# Nanobody recognition of a DUF86 domain-containing protein from Cyanophyceae

Target, the DUF86 domain-containing protein: MPSREFELRIQDMLTEIEVVEDTVKDLNFETFAQNQQALRVILYGLAVIGEAVAKTIDELETQDSNIPWRQIRGLRNMVIHEYFRVDLVLIWQTIQEDLPMLKESLLHIQNNLRDTK

Starting nanobody, numbered sequentially along the chain: QVQLQESGGGLVQAGGSLRLSCAASGRIFIGFVMGWFRKAPGKEREFVAAILWSNGSTYYADSVKGRFAFSRDNAKNTVYLQMNSLKPEDTAVYYCVADEEGSIDDLRAGRYNYWGQGTQVTVSS

This is the structural model for those sequences.
């Protein structure tokens, strides 16, 4: 049975994804690329997601084996070591394509946990 | 799960050039790191080069620096190792390697989650 801590980590990740989505909702790539404060918020959010995955990865892999959780955990290292030099096109692509897929998996996991209570 | 497939090895005379390719299957996230190791008969395996997916930064072993150039093609999930000025000492099986968590130090130490099958490079004297 997943722990209370696991459920809280799922919610933390969902919260950070929503913060990132809100930060970019009125931007396009060109305005994003010129917005240093938005980039800092986004990189922080990605690092928090990576850390939350690191803390819960064994259960996450049990709950959804199709998500590349190990690569998502790697976001933490990327932000710590590379964020000033990160390819902005790839950051934008991560936000537009990868975060929605991750959000759907986390919502599904969260709903399944509620259904088993 | 990521699978790695090397190509481009072969036989070349000293001073010649070869280009190795490594295609990654599956979803590649921004924090991914790819690299090359090589294993010659009677020698320990040796780090050759690494590239960060996040920004294209490259790192080389001293023995190949200035002769090899490592690059990526994000659209094809593929990396390329251009090997110029090849020497008989470059003869080895070259392995594409990868690490999910973006650690150059782990790649240099030979700690990586994914290995290719290897491609033979033979440099005749």
């Amino acid at each position: 049975m997943p722990s209370r801590e696991f459920e809280l980590r799922i919610q933390d990740m969902l919260t950070e994804i929503e913060v990132v989505e809100d930060t970019v909702k009125d931007l396009n790539f060109e305005t994003f690329a010129q917005n240093q404060q938005a980039l800092r918020v986004i990189l922080y959010g990605l690092a928090v997601i990576g850390e939350a995955v690191a803390k819960t990865i064994d259960e996450l892999e049990t709950q959804d084996s199709n998500i590349p959780w190990r690569q998502i955990r790697g976001l933490r290292n990327m932000v710590i070591h590379e964020y000033f030099r990160v390819d902005l096109v790839l950051i934008w692509q991560t936000i537009q394509e990868d975060l929605p897929m991750l959000k759907e998996s986390l919502l599904h996991i969260q709903n399944n946990l509620r259904d088993t209570k | 799960q990521v699978q790695l497939q090397e190509s481009g090895g072969g036989l070349v005379q000293a001073g010649g050039s070869l280009r190795l390719s490594c295609a990654a299957s599956g979803r590649i996230f921004i924090g991914f790191v790819m690299g090359w190791f090589r294993k010659a008969p009677g020698k320990e395996r040796e780090f050759v080069a690494a590239i960060l997916w996040s920004n294209g930064s490259t790192y080389y072993a001293d023995s190949v620096k200035g002769r090899f150039a490592f690059s990526r093609d994000n659209a094809k999930n593929t990396v390329y190792l251009q090997m110029n000025s090849l020497k008989p000492e470059d003869t080895a099986v070259y392995y594409c390697v990868a690490d999910e968590e973006g650690s150059i130090d782990d790649l240099r130490a030979g700690r990586y989650n994914y290995w290719g099958q290897g491609t033979q490079v033979t440099v005749s004297s």

The structures and binding effects described here, however plausible, were computed rather than measured.

1. With Ile30Val/Leu52Ile/Ser54Thr, in CDR1 and CDR2, the nanobody ranked worse than the starting design, which remained the parent sequence. Ile30 had rested against the target's Val86, Leu90 and Ile91, Leu52 had met its Glu82, and Ser54 had shared a main-chain hydrogen bond with its Asp87. The variant could not be placed reliably. A shorter side chain at 30 or new β-branching in CDR2 may have spoiled the fit.

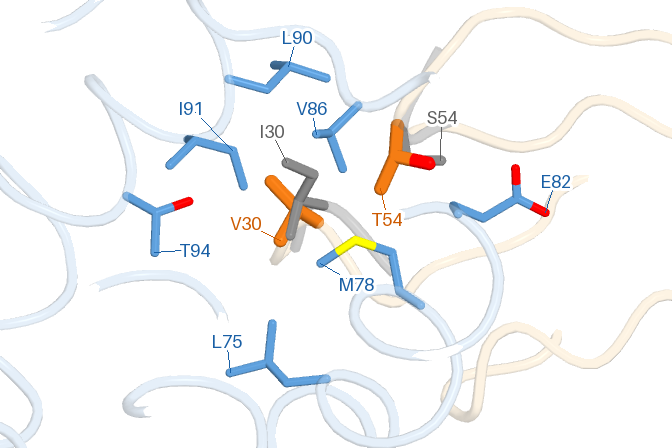
Ile30Val/Ser54Thr near target Val86, Leu90 and Ile91, with old side chains in gray, new ones in orange and target residues in blue. Here and below, any dashes link polar atoms that lie close in one sampled model; a bond that most other predictions lack is treated as absent in the text.

2. The variant Arg27Asn/Ser54Leu scored below the parent sequence and was dropped. In CDR1, Arg27 had formed a salt bridge with target Asp98 and a backbone hydrogen bond to target Gln71. Neutral asparagine could not preserve the ion pair, a possible cause, but no dependable binding mode emerged to show what either new residue did.

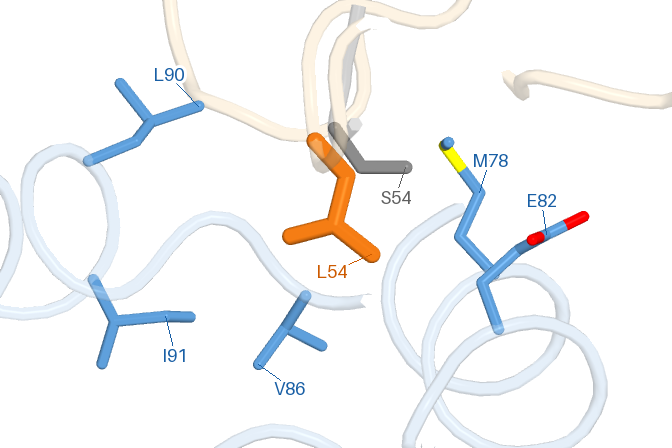
Ser54Leu among target Met78, Glu82, Val86, Leu90 and Ile91.

3. After Phe29Leu/Asn55Ser, the modelled interface improved, and both edits were carried forward. Leu29 in CDR1 kept the phenylalanine's contacts with target Pro68, Gln71, Ile72 and Asp98, so an aromatic ring seemed unnecessary there. Ser55 in CDR2 preserved the hydrogen bond to target Glu82 and added packing against Arg85. Nearby, the binder's Ser54 reached target Met78, although its Ile30 left Val86. The smaller side chains may have let the loops settle more closely.

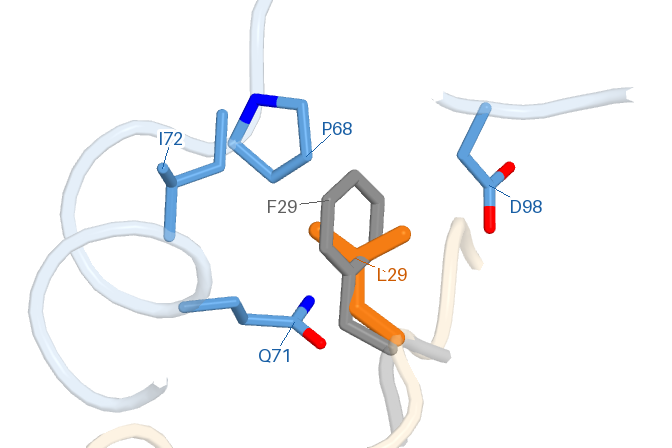
Phe29Leu beside target Pro68, Gln71, Ile72 and Asp98.

4. The CDR3 pair Gly102Phe/Ser103Leu ranked better and became part of the parent sequence. Glycine had only grazed target Asn77, whereas Phe102 lay against Met78 and His81, whose sulfur and imidazole ring are good partners for an aromatic group. Position 103 went from no lasting contact to a light touch on Asn77, and the binder's Ile104 also met His81. Better coverage of this target helix probably outweighed some lost CDR1 packing.

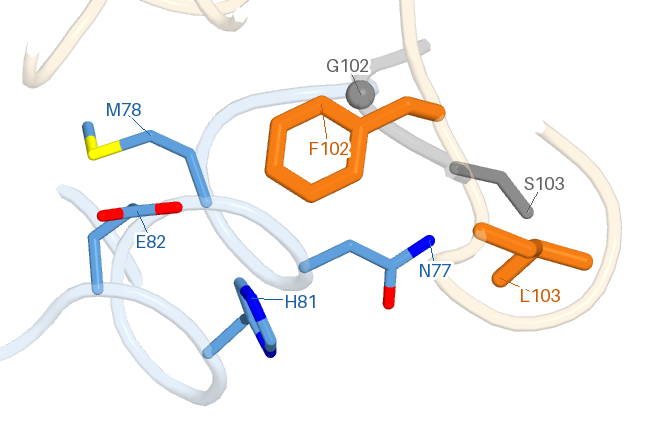
Gly102Phe/Ser103Leu with target Asn77, Met78, His81 and Glu82.

5. Leu29Ala/Glu101Lys/Leu103Ile was predicted to bind much more weakly and was discarded. No trustworthy complex was obtained, but the old contacts suggested two causes. Glu101 in CDR3 had paired with target Arg73, which a lysine would be expected to repel, and alanine was probably too short to replace Leu29 against target Pro68, Gln71 and Asp98. Leu103 had little contact to lose.

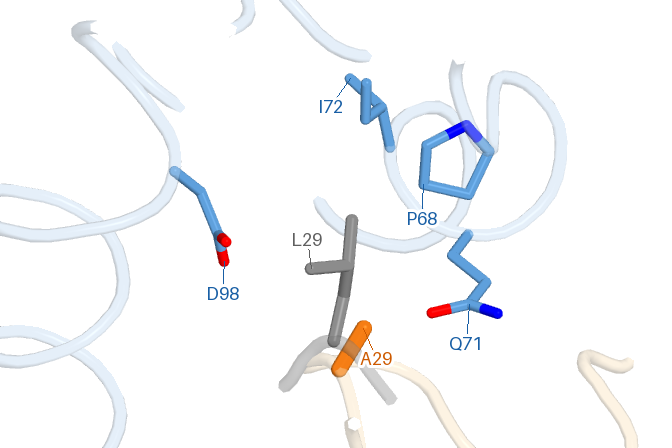
Leu29Ala near target Pro68, Gln71, Ile72 and Asp98.

6. Val33Asp/Ser54Phe/Tyr112Asp, one edit in each CDR, scored above the parent sequence and replaced it. Phe54 retained the main-chain bond to target Asp87 and extended the serine's packing from Met78 to Leu75 and Ile91, a hydrophobic patch suited to a large ring. Positions 33 and 112 had lacked stable contacts; now Asp112 formed a salt bridge with target Arg70, while Asp33 approached the like charge of target Glu82. The nanobody also shifted, and its Arg27 traded the target's Asp98 and Gln71 for a salt bridge with Glu61 and a hydrogen bond to the Ser65 backbone. Burial of the ring was a plausible benefit, though inseparable from the other changes.

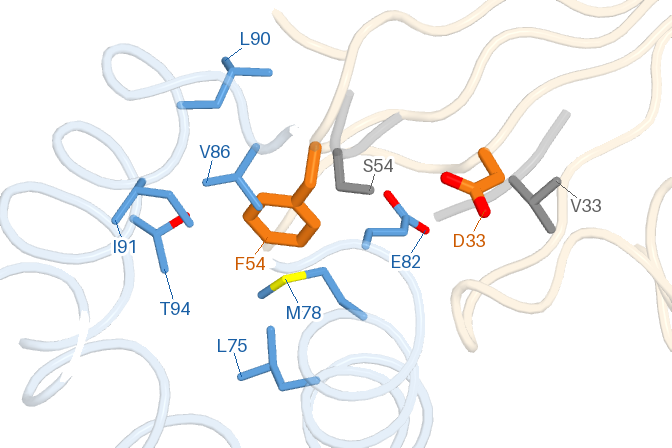
Ser54Phe/Val33Asp with target Leu75, Met78, Glu82 and Ile91.

7. With Ile30Pro/Ser55Asn/Phe102Gly/Leu103Ile, the modelled interface deteriorated sharply, and the parent sequence stood. Ile30 had made a backbone hydrogen bond to target Gln71 and packed against Leu75 and Asp98; proline, rigid and lacking an amide hydrogen, may have disrupted this arrangement. The other edits removed the ring lying on target Gly74 and Met78 and altered the residues facing Arg85 and Asn77. The variant's own placement was too uncertain to interpret.

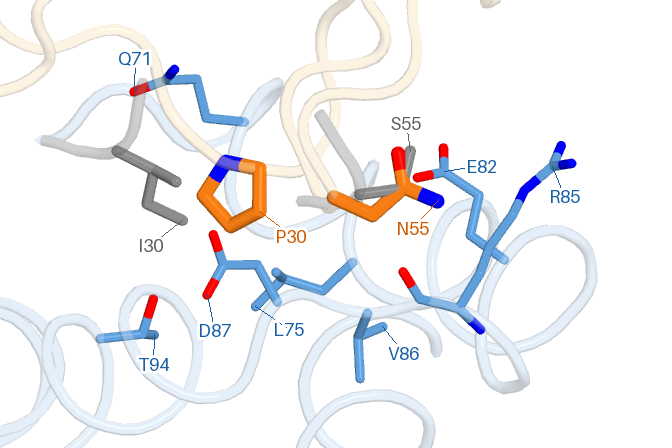
Ile30Pro/Ser55Asn superimposed on the parent sequence's pose, near target Gln71, Leu75, Glu82 and Arg85.

8. Arg27Asn/Phe54Met ranked far worse and was not kept. Asn27 found hydrogen bonds with target Asn66 and Gln71 but gave up the salt bridge to Glu61. Met54 held the bond to target Asp87 and touched Leu43, Met78, Glu82, Val86 and Ile91, while losing Leu75. The binder's Asp112 also parted from target Arg70. The flexible methionine's wider contacts apparently did not make up for the missing ring and ion pairs.

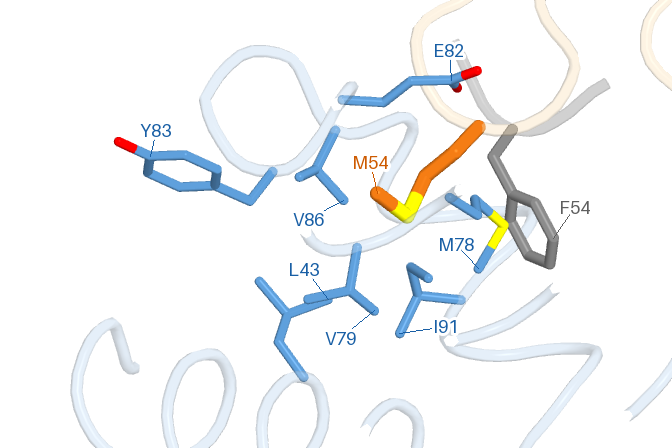
Phe54Met among target Leu43, Met78, Glu82, Val86 and Ile91.

9. The single CDR2 edit Leu52Ala gave a variant predicted to bind more tightly, and it was adopted. Leucine had pressed against target Glu82, which alanine scarcely reached. Nothing was gained elsewhere, and the binder lost both the packing of Phe102 on target Met78 and the bridge from Asp112 to target Arg70. The contacts thus did not explain the result, though removing nonpolar bulk beside a carboxylate might have eased crowding or left it better hydrated.

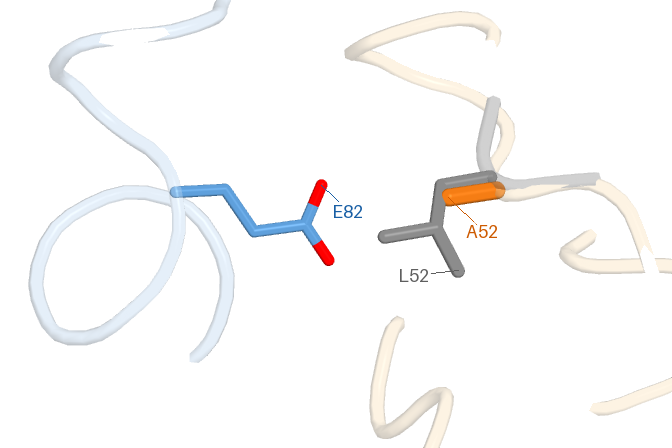
Leu52Ala beside target Glu82.

10. Gly31Ala/Phe54Arg/Phe102Arg/Leu103Phe scored far below the parent sequence and was set aside. Phe54 had occupied the patch formed by target Leu75, Met78 and Ile91, where burying a charge would be costly, and Phe102 had covered target Gln71 and Gly74. Gly31 in CDR1 had bonded to Gln71 through its backbone. The arginines were reasonable suspects, but without a credible docked structure the cause stayed open.

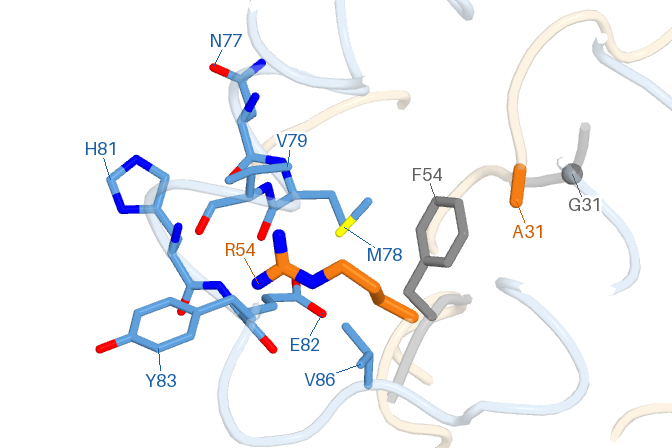
Phe54Arg/Gly31Ala overlaid on the parent sequence's pose, with target Met78, His81, Glu82 and Val86.

11. For Arg27Ser/Ile28Lys/Glu101Val, predicted binding was much weaker, and the edits were rejected. Glu101 had formed salt bridges with target Arg70 and Arg73, and Arg27 with target Glu61, while Ile28 in CDR1 had only skimmed the surface. The variant had no well-defined orientation. Since neither serine nor valine is charged, the loss of ion pairs in both loops was a likely explanation.

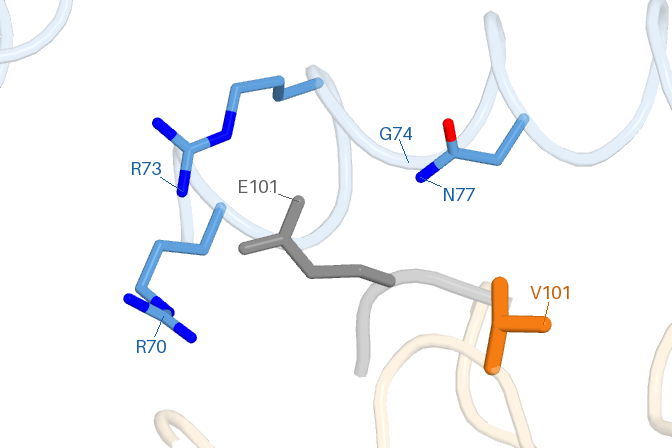
Glu101Val placed on the parent sequence's pose, beside target Arg70, Arg73, Gly74 and Asn77.

12. Trp53Val/Phe54Val/Phe102Tyr/Leu103Val, in CDR2 and CDR3, ranked far worse, leaving the parent sequence unchanged. Trp53 had leaned on target Leu90, with which valine made only marginal contact. Val54 kept the bond to target Asp87 and met Met78, Glu82, Val86 and Leu90, but no longer Leu75 or Ile91. Tyr102 and Val103 still packed against target Gly74 and Asn77, respectively, so the loss of aromatic bulk in CDR2 seemed the likelier cause.

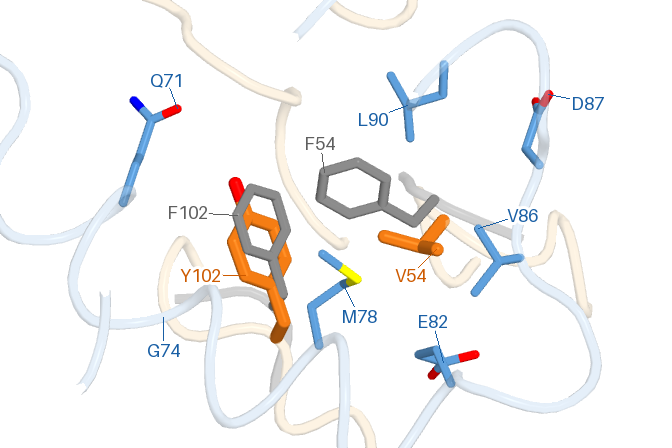
Phe54Val/Phe102Tyr with target Gly74, Met78, Val86, Asp87 and Leu90.

13. With Phe32Leu/Asp99Asn/Asp105Glu/Arg108Ile, the modelled interface improved, giving a new parent sequence. Leu32 in CDR1 merely brushed target Gln71, as phenylalanine had, and the edited CDR3 positions made no persistent target contact before or after. Instead, Gln71 gained hydrogen bonds with the binder's Glu100 and the backbone of Arg27, while losing that with Gly31. Any benefit was presumably indirect, perhaps through loop shape, and could not be traced to one edit.

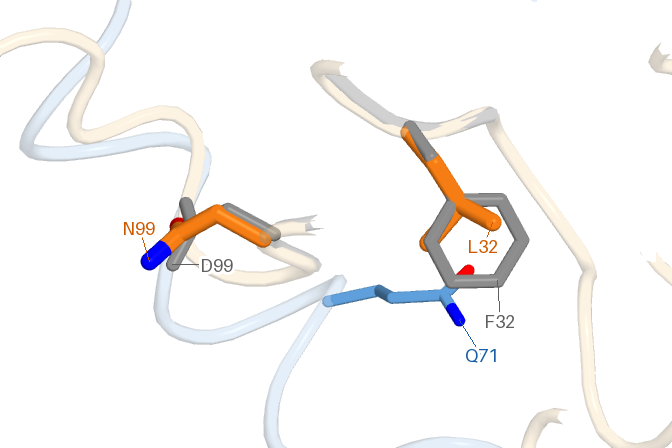
Phe32Leu/Asp99Asn with target Gln71.

14. Phe54Ser/Phe102Gly, which restored two starting residues, scored far below the parent sequence and was abandoned. Ser54 still bonded to target Asp87 and touched Met78, but lost the ring's contacts with Leu75, Leu90 and Ile91. Gly102 only grazed target Gly74, on which Phe102 had rested. New packing by the binder's leucines 29, 32 and 103 did not compensate, suggesting that at least one of the two rings mattered greatly.

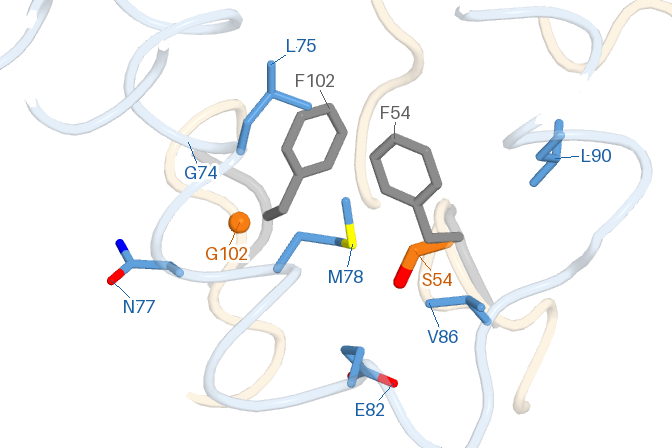
Phe54Ser/Phe102Gly near target Gly74, Leu75, Asn77, Met78 and Leu90.

15. The variant Ile30Thr/Gly31Ser/Phe54His was predicted to bind far more weakly and went no further. Thr30 lost the isoleucine's backbone bond to target Gln71 and its close packing with Ile72, Leu75 and Asp98, and Ser31 found no stable partner. His54 kept the bond to target Asp87 but packed only against Met78. These more polar side chains probably suited the hydrophobic surface around Leu75 poorly, and a salt bridge from framework Arg72 to Asp87 did not rescue the variant.

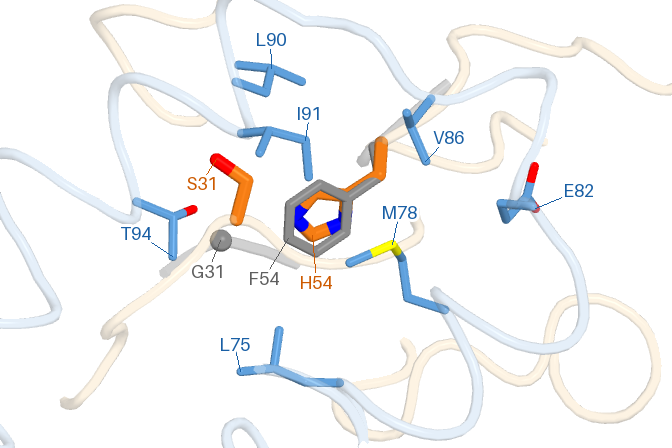
Phe54His/Gly31Ser with target Leu75, Met78, Leu90 and Ile91.

16. Following Ile28Met/Phe54Leu/Asp112Trp, the modelled interface deteriorated greatly, and the parent sequence was retained. Met28 packed on target Pro68, Asp98, Met101 and Leu102, far more than isoleucine had done, but the nanobody shifted and Arg27 lost its bonds to target Glu61 and Ser65. Leu54 exchanged target Leu75 and Leu90 for Leu43, Val79, Glu82 and Val86, and position 112 remained unengaged. As with methionine at 54, a wider spread of contacts apparently did not mean a better fit.

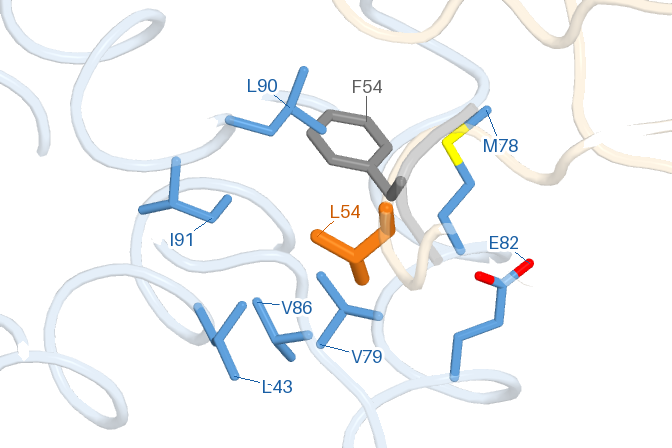
Phe54Leu among target Leu43, Met78, Val79, Val86 and Ile91.

17. Leu103Phe alone ranked about level with the parent sequence and was not adopted. The ring preserved the leucine's packing against target Asn77 and also reached His81. This CDR3 position seemed to have room for a larger hydrophobic group without profiting from it.

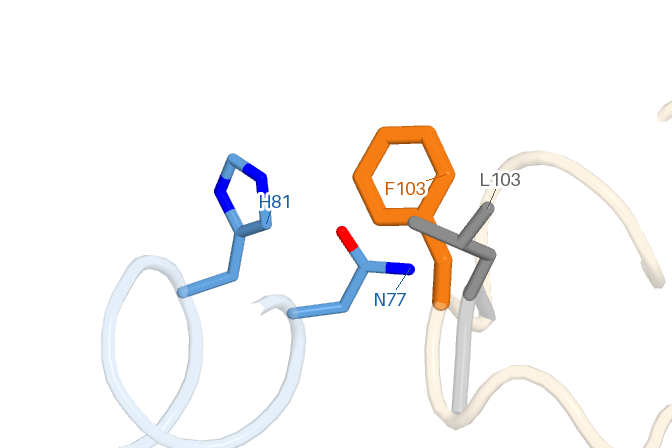
Leu103Phe beside target Asn77 and His81.

The best design overall was variant 13, which ranked far better than the starting nanobody and had a confidently predicted interface. It combined the edits of variants 3, 4, 6, 9 and 13.

Final sequence: QVQLQESGGGLVQAGGSLRLSCAASGRILIGLDMGWFRKAPGKEREFVAAIAWFSGSTYYADSVKGRFAFSRDNAKNTVYLQMNSLKPEDTAVYYCVANEEFLIEDLIAGRDNYWGQGTQVTVSS

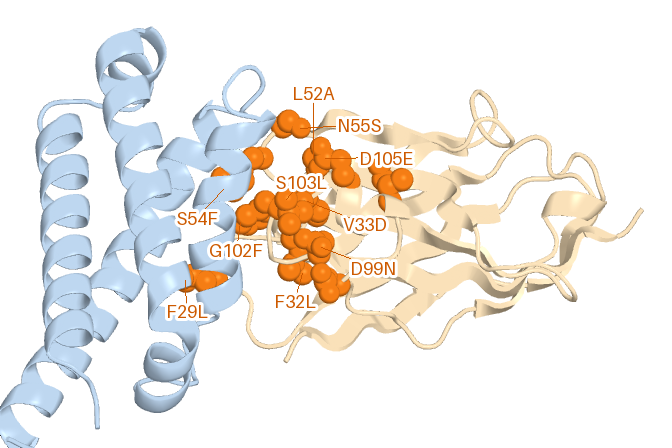
The final complex, with the target in pale blue, the nanobody in pale orange and side chains that differ from the start as orange spheres.

The predictions favored a binder with hydrophobic anchors flanked by complementary charges. In CDR2, they preferred phenylalanine at 54, set against target Leu75, Met78, Leu90 and Ile91 with its main chain bonded to Asp87. Around it lay Trp53 on target Leu90, a small alanine at 52, and Ser55 bonded to target Glu82. In CDR1, aliphatic Leu29 and Ile30 covered target Pro68, Ile72, Leu75 and Met101 while their backbones held Gln71, and Arg27 paired with target Glu61. In CDR3, glutamates at 100 and 101 answered the target's Arg70 and Arg73, Phe102 lay over its Gly74, and either leucine or phenylalanine served at 103.

The changes to avoid were replacing Phe54 or Phe102, removing the charge at 27 or 101, cutting Leu29 down to alanine, and putting a smaller, polar or proline residue at 30. These were tested only alongside other edits, so their individual costs remained inferences. Additional contacts were not enough to earn a better prediction, especially when an anchor or ion pair was lost in making them.